Designing a minibinder against a RelE/ParE family toxin

The target is a type II toxin-antitoxin system RelE/ParE family toxin from a Deltaproteobacteria bacterium.

Target sequence: MRRYVLGPHFVRDFRALEALMSPADMETFDALLAAIVRDPESPQRVPSFYDPIRPSWLRRADPFLVHYAFNAERDEVAFLNLFRRR

Starting binder sequence: NVEVSELPEKLVDFAKENLNKEEPEPKDYEVPKEVSKKELAKRIQNKFEEEGFEALKASDNLLVFEKGDYVIMINIREKDDVYKVRIGVAKV

Backbone model:
Amino acid sequence: MRRYVLGPHFVRDFRALEALMSPADMETFDALLAAIVRDPESPQRVPSFYDPIRPSWLRRADPFLVHYAFNAERDEVAFLNLFRRR
Amino acid sequence: NVEVSELPEKLVDFAKENLNKEEPEPKDYEVPKEVSKKELAKRIQNKFEEEGFEALKASDNLLVFEKGDYVIMINIREKDDVYKVRIGVAKV
Repeated sequence: MRRYVLGPHFVRDFRALEALMSPADMETFDALLAAIVRDPESPQRVPSFYDPIRPSWLRRADPFLVHYAFNAERDEVAFLNLFRRR
Repeated sequence: NVEVSELPEKLVDFAKENLNKEEPEPKDYEVPKEVSKKELAKRIQNKFEEEGFEALKASDNLLVFEKGDYVIMINIREKDDVYKVRIGVAKV
């Protein structure tokens, strides 16, 4: 079982977007987070280039884009930022 | 080293140059602390929006824009007497 943490910016982003989410948006969002936790090294992820030392990734399920890091030594996903395209 | 007044346009130029690449390399800039980090971030956001990029996030530390299938991330950090600004372009 893989651990995850929700970073403070991610939580703030979610709270700002929550009021605009339809039930279908919420289902897409929940599925995306679950997919990232299940397979954080999916070939569907792209490098974010955010930090030259600590790699982080973007993964998309429209309208959402999730920014996360994966610590392989701790086997832990950290959700960093959340964006809604459009 | 880059002047504070030049940075927003240089970042937009870099982003535009990389909107047609599959694996663009990120770029780093250093600018003197002549304005606050908040003011620098605001100038960058204003320039990107003026040039037709849509802001997905705009904070003092992180600016994120989109155009087409591309996402542009700009990280602003303080170090000593400069800001260190990193821009990356990702096709999502």

Every structure and binding effect described here is a computed prediction, and none is an experimental measurement.

1. In the starting binder, G68 hydrogen-bonds through its backbone to the target's R85, and V89 grazes the target's F49. True or false: G68F with V89Y would cost the binder some binding. Prediction: True, binding is lost. F68 gives up the hydrogen bond, and Y89 engages F49 no better than valine does. The missing bond may explain the loss, though either mutation could be responsible. The starting binder remains the working design.

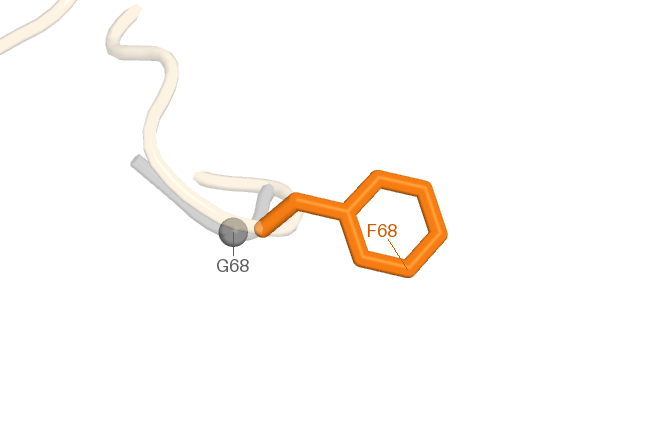
G68F, with no target residue near enough to draw; close-ups show old side chains in gray, new ones in orange and target residues in blue. Here and below, any dashes link polar atoms that lie close in one sampled model; the discussion ignores those that don't recur across predictions.

2. L56, on the binder's second strand, rests against the target's F83 and R85. What is your best estimate: does L56F strengthen, weaken or preserve binding? Prediction: It weakens binding. The ring also reaches the target's L65 and R84, but the binder's K57 and E66 lose their hydrogen bonds to the target, and its M73 leaves the target's H67. The extra bulk probably displaces its neighbours, and L56 stays.

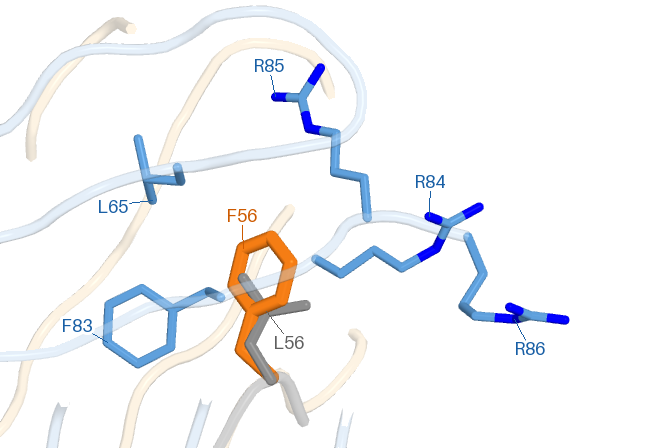
L56F among the target's L65, F83, R84, R85 and R86.

3. The binder's E66 forms a salt bridge with the target's R85 and a hydrogen bond to the backbone of the target's R86. The binder's own R86 bonds to the target's F49 backbone and touches its P52. Is E66T with R86W neutral for binding? Prediction: No, it's detrimental. W86 keeps the arginine's contacts, whereas T66 manages only a hydrogen bond to R85. Suspicion therefore falls on the short threonine, without clearing the tryptophan. Neither is kept.

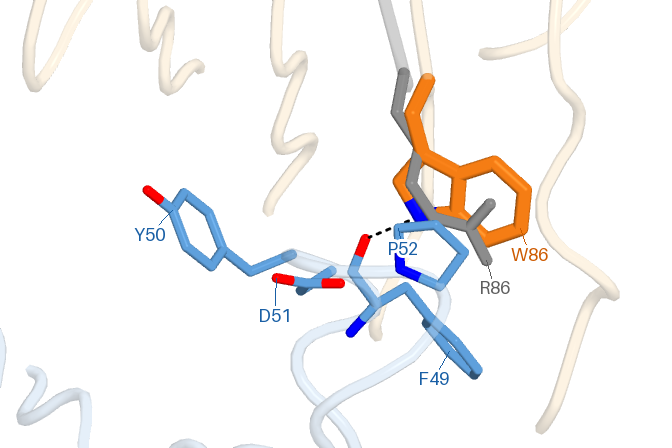
R86W beside the target's F49, Y50, D51 and P52.

4. The binder's loop residue P24 brushes the target's F49, while L56 lies against the target's F83 and R85. True or false: P24D with L56M would cost some binding. Prediction: False; binding is about the same. D24 makes fuller contact with F49, and M56 keeps the leucine's partners, suggesting that a flexible hydrophobic chain can fill the same space. The working design is unchanged.

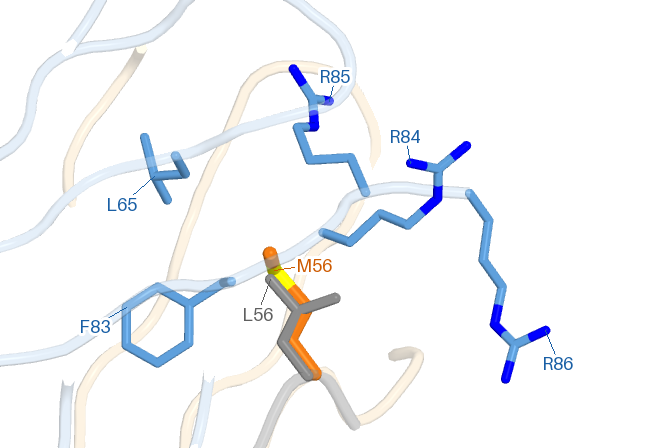
L56M with the target's L65, F83, R84, R85 and R86.

5. On the binder's third strand, L62 meets the target's Y50 and V64 meets the target's F83. Would you expect L62S with V64I to strengthen, weaken or preserve binding? Prediction: The pair weakens it greatly and is dropped. Both positions keep their partners, and S62 even hydrogen-bonds to Y50, but the binder's K57 loses its links to the target's D13 and N81. Serine may cover the tyrosine ring poorly, or isoleucine may crowd the interface; this mutant cannot tell us which.

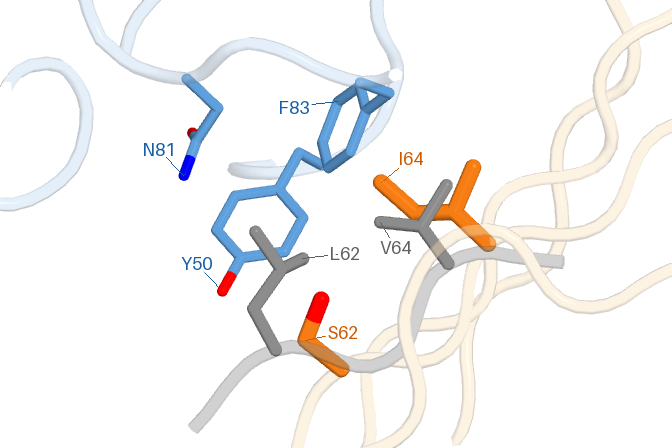
L62S and V64I near the target's Y50, N81 and F83.

6. S5, in the binder's first helix, has no lasting target contact, and P26, on its first strand, touches the target's F49. Is S5A with P26E a neutral change? Prediction: Yes, roughly neutral. A5 stays out of contact, E26 still touches F49, and the binder's P24 settles against the target's P47 and F49. Glutamate apparently offers this surface about as much as proline does. Neither mutation is carried forward.

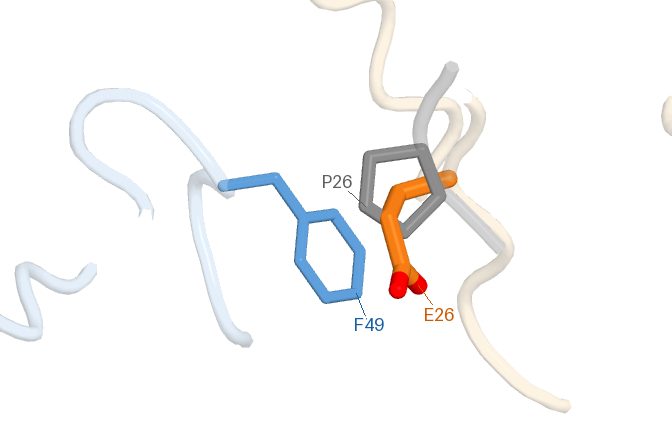
P26E next to the target's F49.

7. M73, on the binder's fourth strand, nestles among the target's S48, Y50, L58 and H67, while E66 holds the target's R85 and R86. True or false: E66D with M73Q would cost some binding. Prediction: True, binding is lost. D66 keeps only the salt bridge to R85, and Q73 hydrogen-bonds to S48 but leaves the rest of its pocket. Aspartate may be too short, and glutamine too polar, to do the original jobs. Both are discarded.

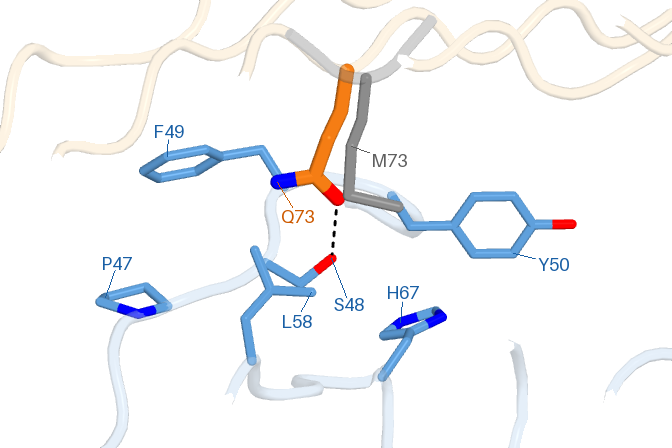
M73Q among the target's P47, S48, F49, Y50, L58 and H67.

8. The binder's K57 forms a salt bridge with the target's D13, hydrogen-bonds to its N81 and leans on its F83. The binder's D69 only skims the target's R60 and R85. By your estimate, does K57A with D69Q strengthen, weaken or preserve binding? Prediction: It roughly preserves it. A57 retains just the F83 contact, and Q69 skims R85. The lysine's polar links thus seem less valuable than they look, although the working design keeps K57 and D69.

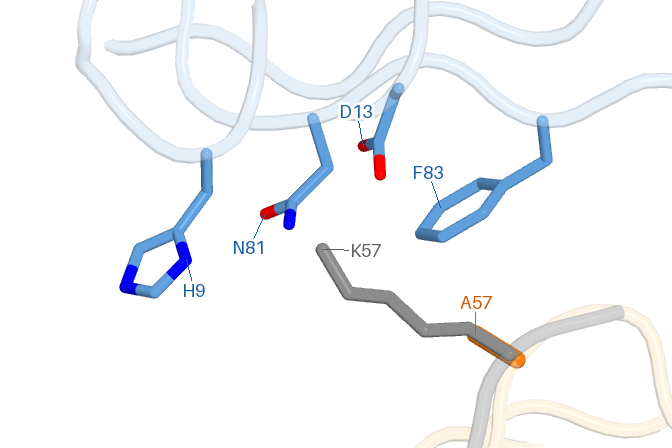
K57A with the target's H9, D13, N81 and F83.

9. The binder's V64 sits against the target's F83. Is V64F neutral as far as binding goes? Prediction: No, it's detrimental. F64 still meets F83, but the binder's M73 loses the target's Y50 and H67, and its V92 no longer rests on the target's R60. A ring in a space suited to valine probably props the surfaces apart, so V64 stays.

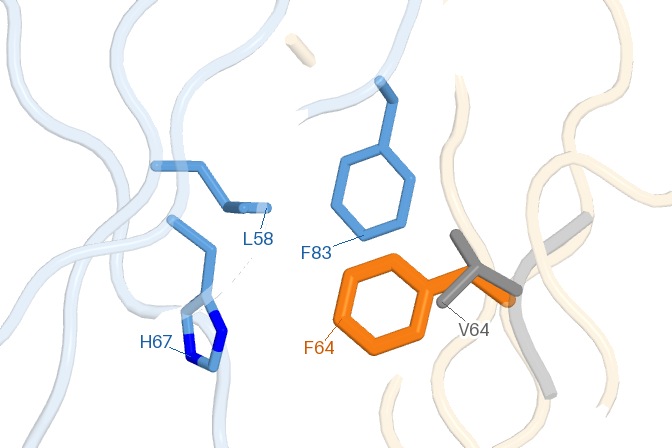
V64F near the target's L58, H67 and F83.

10. The binder's P26 touches the target's F49, and K91, on its fifth strand, hardly reaches the target's V46. True or false: P26Y with K91E would cost some binding. Prediction: False; it gains binding, and this mutant becomes the working design. Y26 lies against F49, as the binder's P24 and R86 now do, although its E66 loses a hydrogen bond to the target backbone. E91 remains marginal. Better enclosure of the F49 ring is a plausible cause, but this pair alone cannot assign the credit.

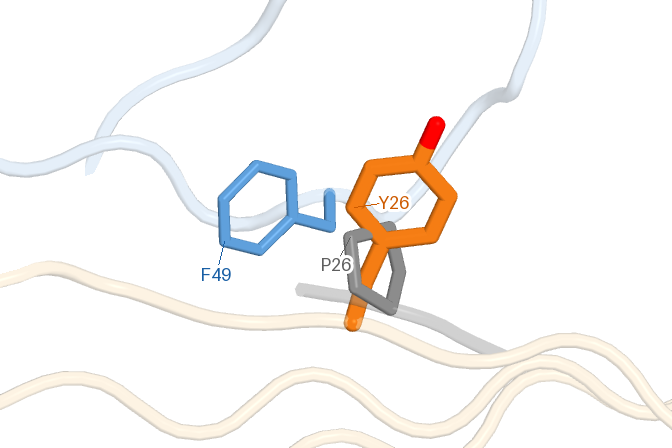
P26Y beside the target's F49.

11. The binder's R86, on the fifth strand, now contacts the target's F49 and P52. Could you estimate whether R86V strengthens, weakens or preserves binding? Prediction: It strengthens binding, and V86 joins the working design. Valine touches only P52, but the binder's Y26 now reaches that proline too, and its D69 gains a salt bridge with the target's R85. A compact hydrophobic side chain probably leaves room for the tyrosine to settle against this target loop.

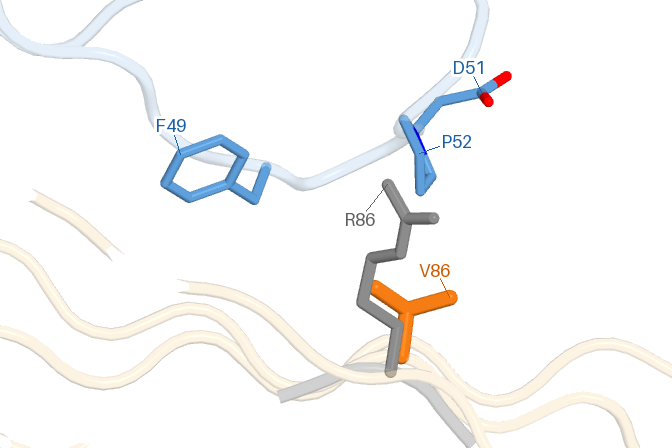
R86V with the target's F49, D51 and P52.

12. The binder's E66 lies along the target's R85, pairs with its charge and bonds to the target's R86 backbone, while the binder's G68 backbone bonds to R85. Is E66Q with G68R a neutral change? Prediction: Yes, about neutral. Q66 still lies along R85 and hydrogen-bonds to it, and R68 preserves the backbone bond. Given the weaker mutants carrying threonine or aspartate, length may matter more than charge at position 66. The working design stays as it is.

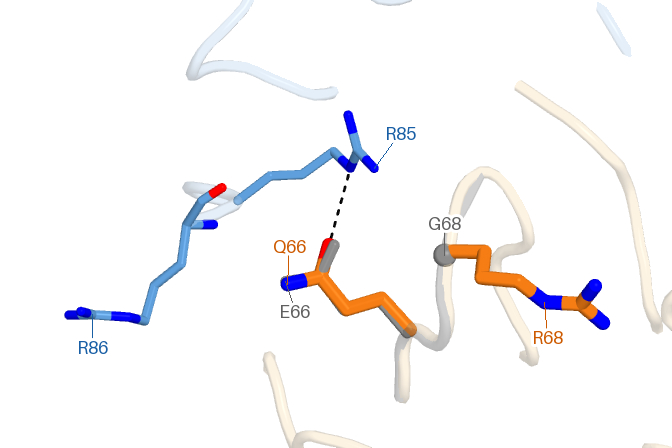
E66Q and G68R beside the target's R85 and R86.

13. On the binder's first strand, E25 grazes the target's F49, and Y26 spans the target's F49 and P52. True or false: E25Q with Y26E would cost some binding. Prediction: True, and the loss is large. Q25 remains peripheral, while E26 keeps F49 but misses P52, which the binder's V86 also releases. Removing the ring likely undoes the fit around this loop, although E25Q is not tested alone. Both mutations are rejected.

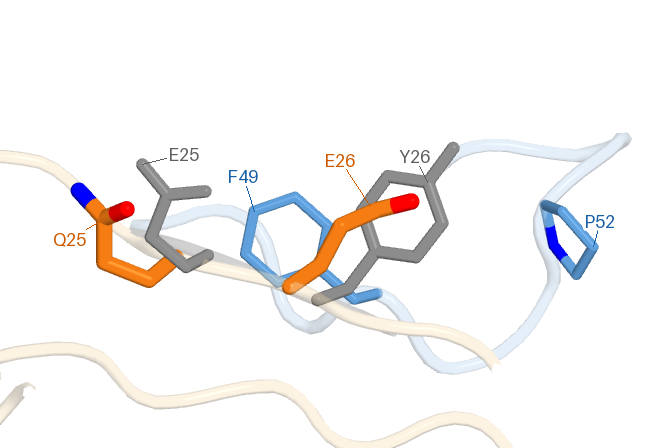
Y26E and E25Q near the target's F49 and P52.

14. The binder's V86 rests on the target's P52. What would you estimate for V86F: stronger, weaker or preserved binding? Prediction: Much weaker. F86 still touches P52, but the binder's Y26 no longer does. Phenylalanine, like the earlier arginine, probably takes up space that the tyrosine needs, so hydrophobic character alone seems insufficient here. The working design keeps V86.

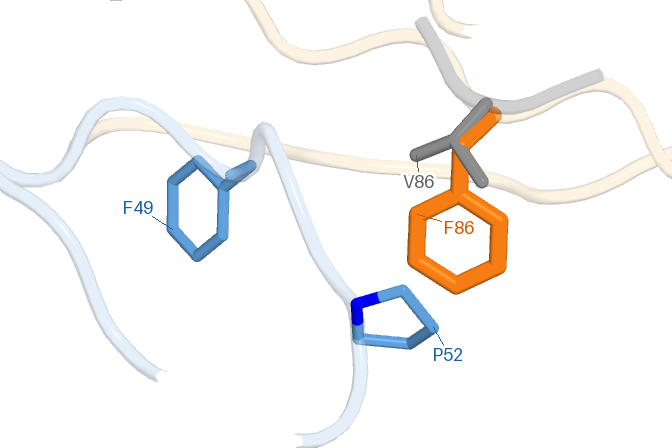
V86F next to the target's F49 and P52.

15. V4, in the binder's first helix, makes no sustained target contact, and E54, on its second strand, just brushes the target's R86. Is V4P with E54W neutral for binding? Prediction: No, it's beneficial, and both mutations enter the working design. W54 lies against the target's R86, and the binder's V92 gains contact with the target's R60. A broad aromatic ring suits arginine's flat, charged end, making W54 the likelier contributor, though P4 could act indirectly without touching the target.

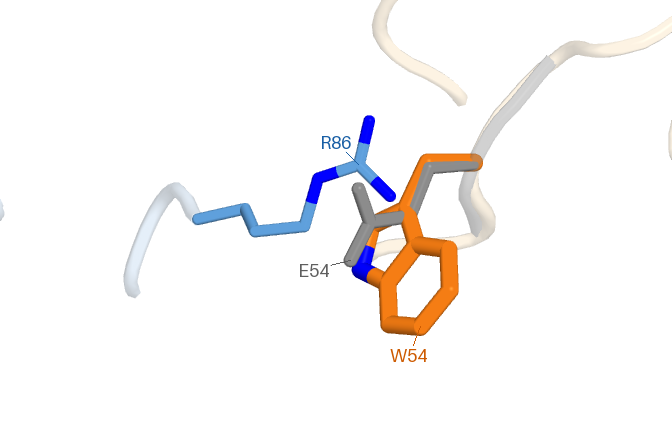
E54W beside the target's R86.

16. The binder's L56 contacts the target's F83 and R85, and its K57 engages the target's D13, N81 and F83. True or false: L56Q with K57R would cost some binding. Prediction: True, a great deal is lost. Q56 trades the R85 contact for a bond to the target's R84 backbone. R57 keeps D13 and F83 and bonds to the target's L82 backbone, but approaches the target's positively charged R12. Charge repulsion and poorer hydrophobic cover may both contribute. Neither mutation is kept.

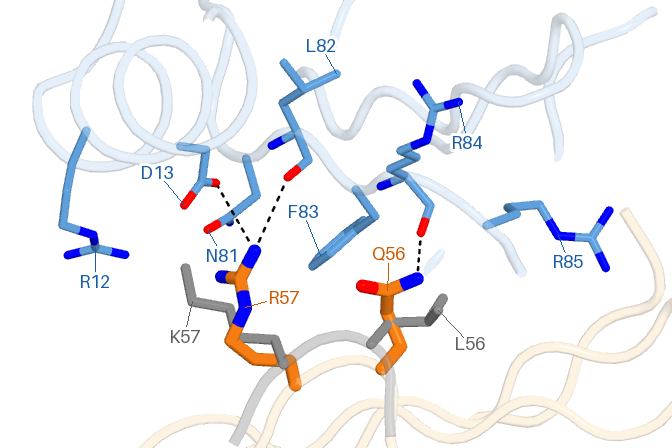
K57R and L56Q among the target's R12, D13, N81, L82, F83, R84 and R85.

17. N75, on the binder's fourth strand, touches the target's Y50 and hydrogen-bonds to its backbone, while the binder's A90 meets the target's V46. Does N75L with A90G, by your estimate, strengthen, weaken or preserve binding? Prediction: It weakens binding sharply and is set aside. L75 touches Y50 but cannot supply the side-chain hydrogen bond, G90 loses V46, and the binder's Y26 slips off the target's P52. Either mutation could loosen the hold on this target loop.

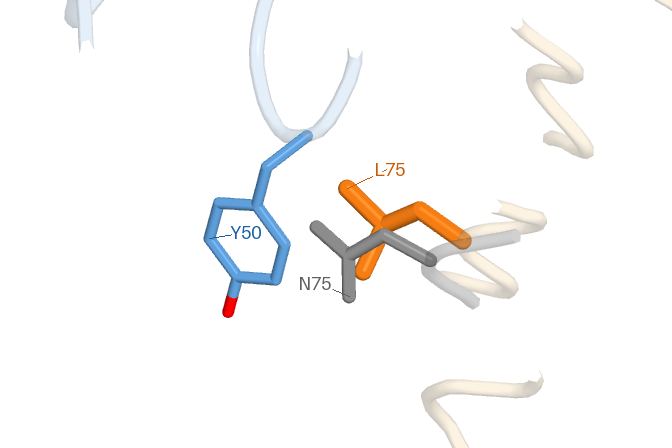
N75L next to the target's Y50.

18. The binder's Y26 covers the target's F49 and P52. Is Y26P, a return to the starting residue, a neutral change? Prediction: No, it's strongly detrimental. P26 reaches only F49, and the binder's P24 comes away from the target's P47 and F49. This single mutation isolates the value of the tyrosine, whose ring probably bridges a gap that proline cannot. Y26 stays.

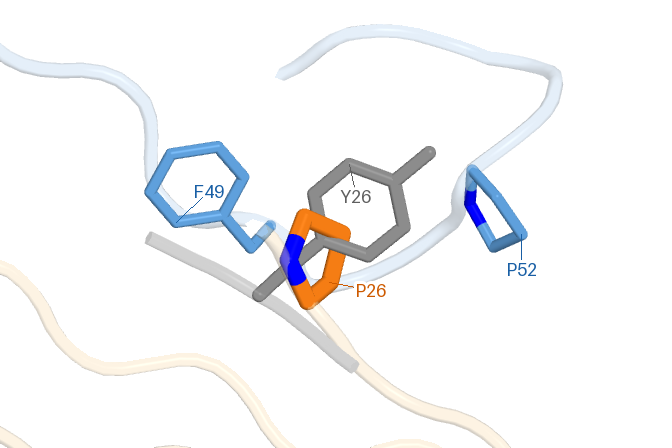
Y26P with the target's F49 and P52.

The best design overall carries V4P, P26Y, E54W, R86V and K91E. It is predicted to bind far better than the starting binder, and its interface is modelled with confidence.

Final binder sequence: NVEPSELPEKLVDFAKENLNKEEPEYKDYEVPKEVSKKELAKRIQNKFEEEGFWALKASDNLLVFEKGDYVIMINIREKDDVYKVVIGVAEV

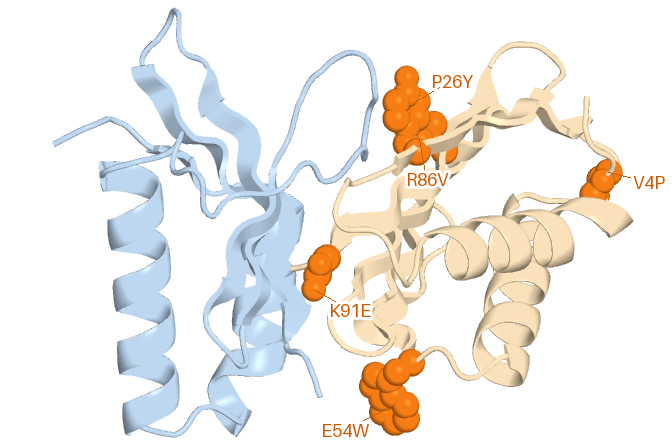
The final complex, with the target in pale blue, the binder in pale orange and side chains that differ from the start as orange spheres.

What, then, does this target want from a binder? Along the target's loop from V46 to P52, the predictions favor tyrosine at binder position 26 and a compact valine at 86, together covering the target's F49 and P52. Paired mutations suggest also keeping the binder's L62, M73 and hydrogen-bonding N75 around the target's Y50, and its A90 against the target's V46.

Around the target's F83, the predictions favor modest hydrophobic side chains: leucine or methionine at binder position 56, and valine at 64. The target's R85 appears to suit glutamate or glutamine at binder position 66, and its R86 a tryptophan at 54, though neither preference is tested in isolation. The salt bridges made by the binder's K57 and E66 each seem dispensable.

The predictions argue against phenylalanine at binder positions 56, 64 and 86, where it keeps local contact but disturbs contacts elsewhere. More tentatively, they disfavor polar replacements at 56, 62 and 73, a shorter side chain at 66, and an arginine at 57 that brings its charge close to the target's R12.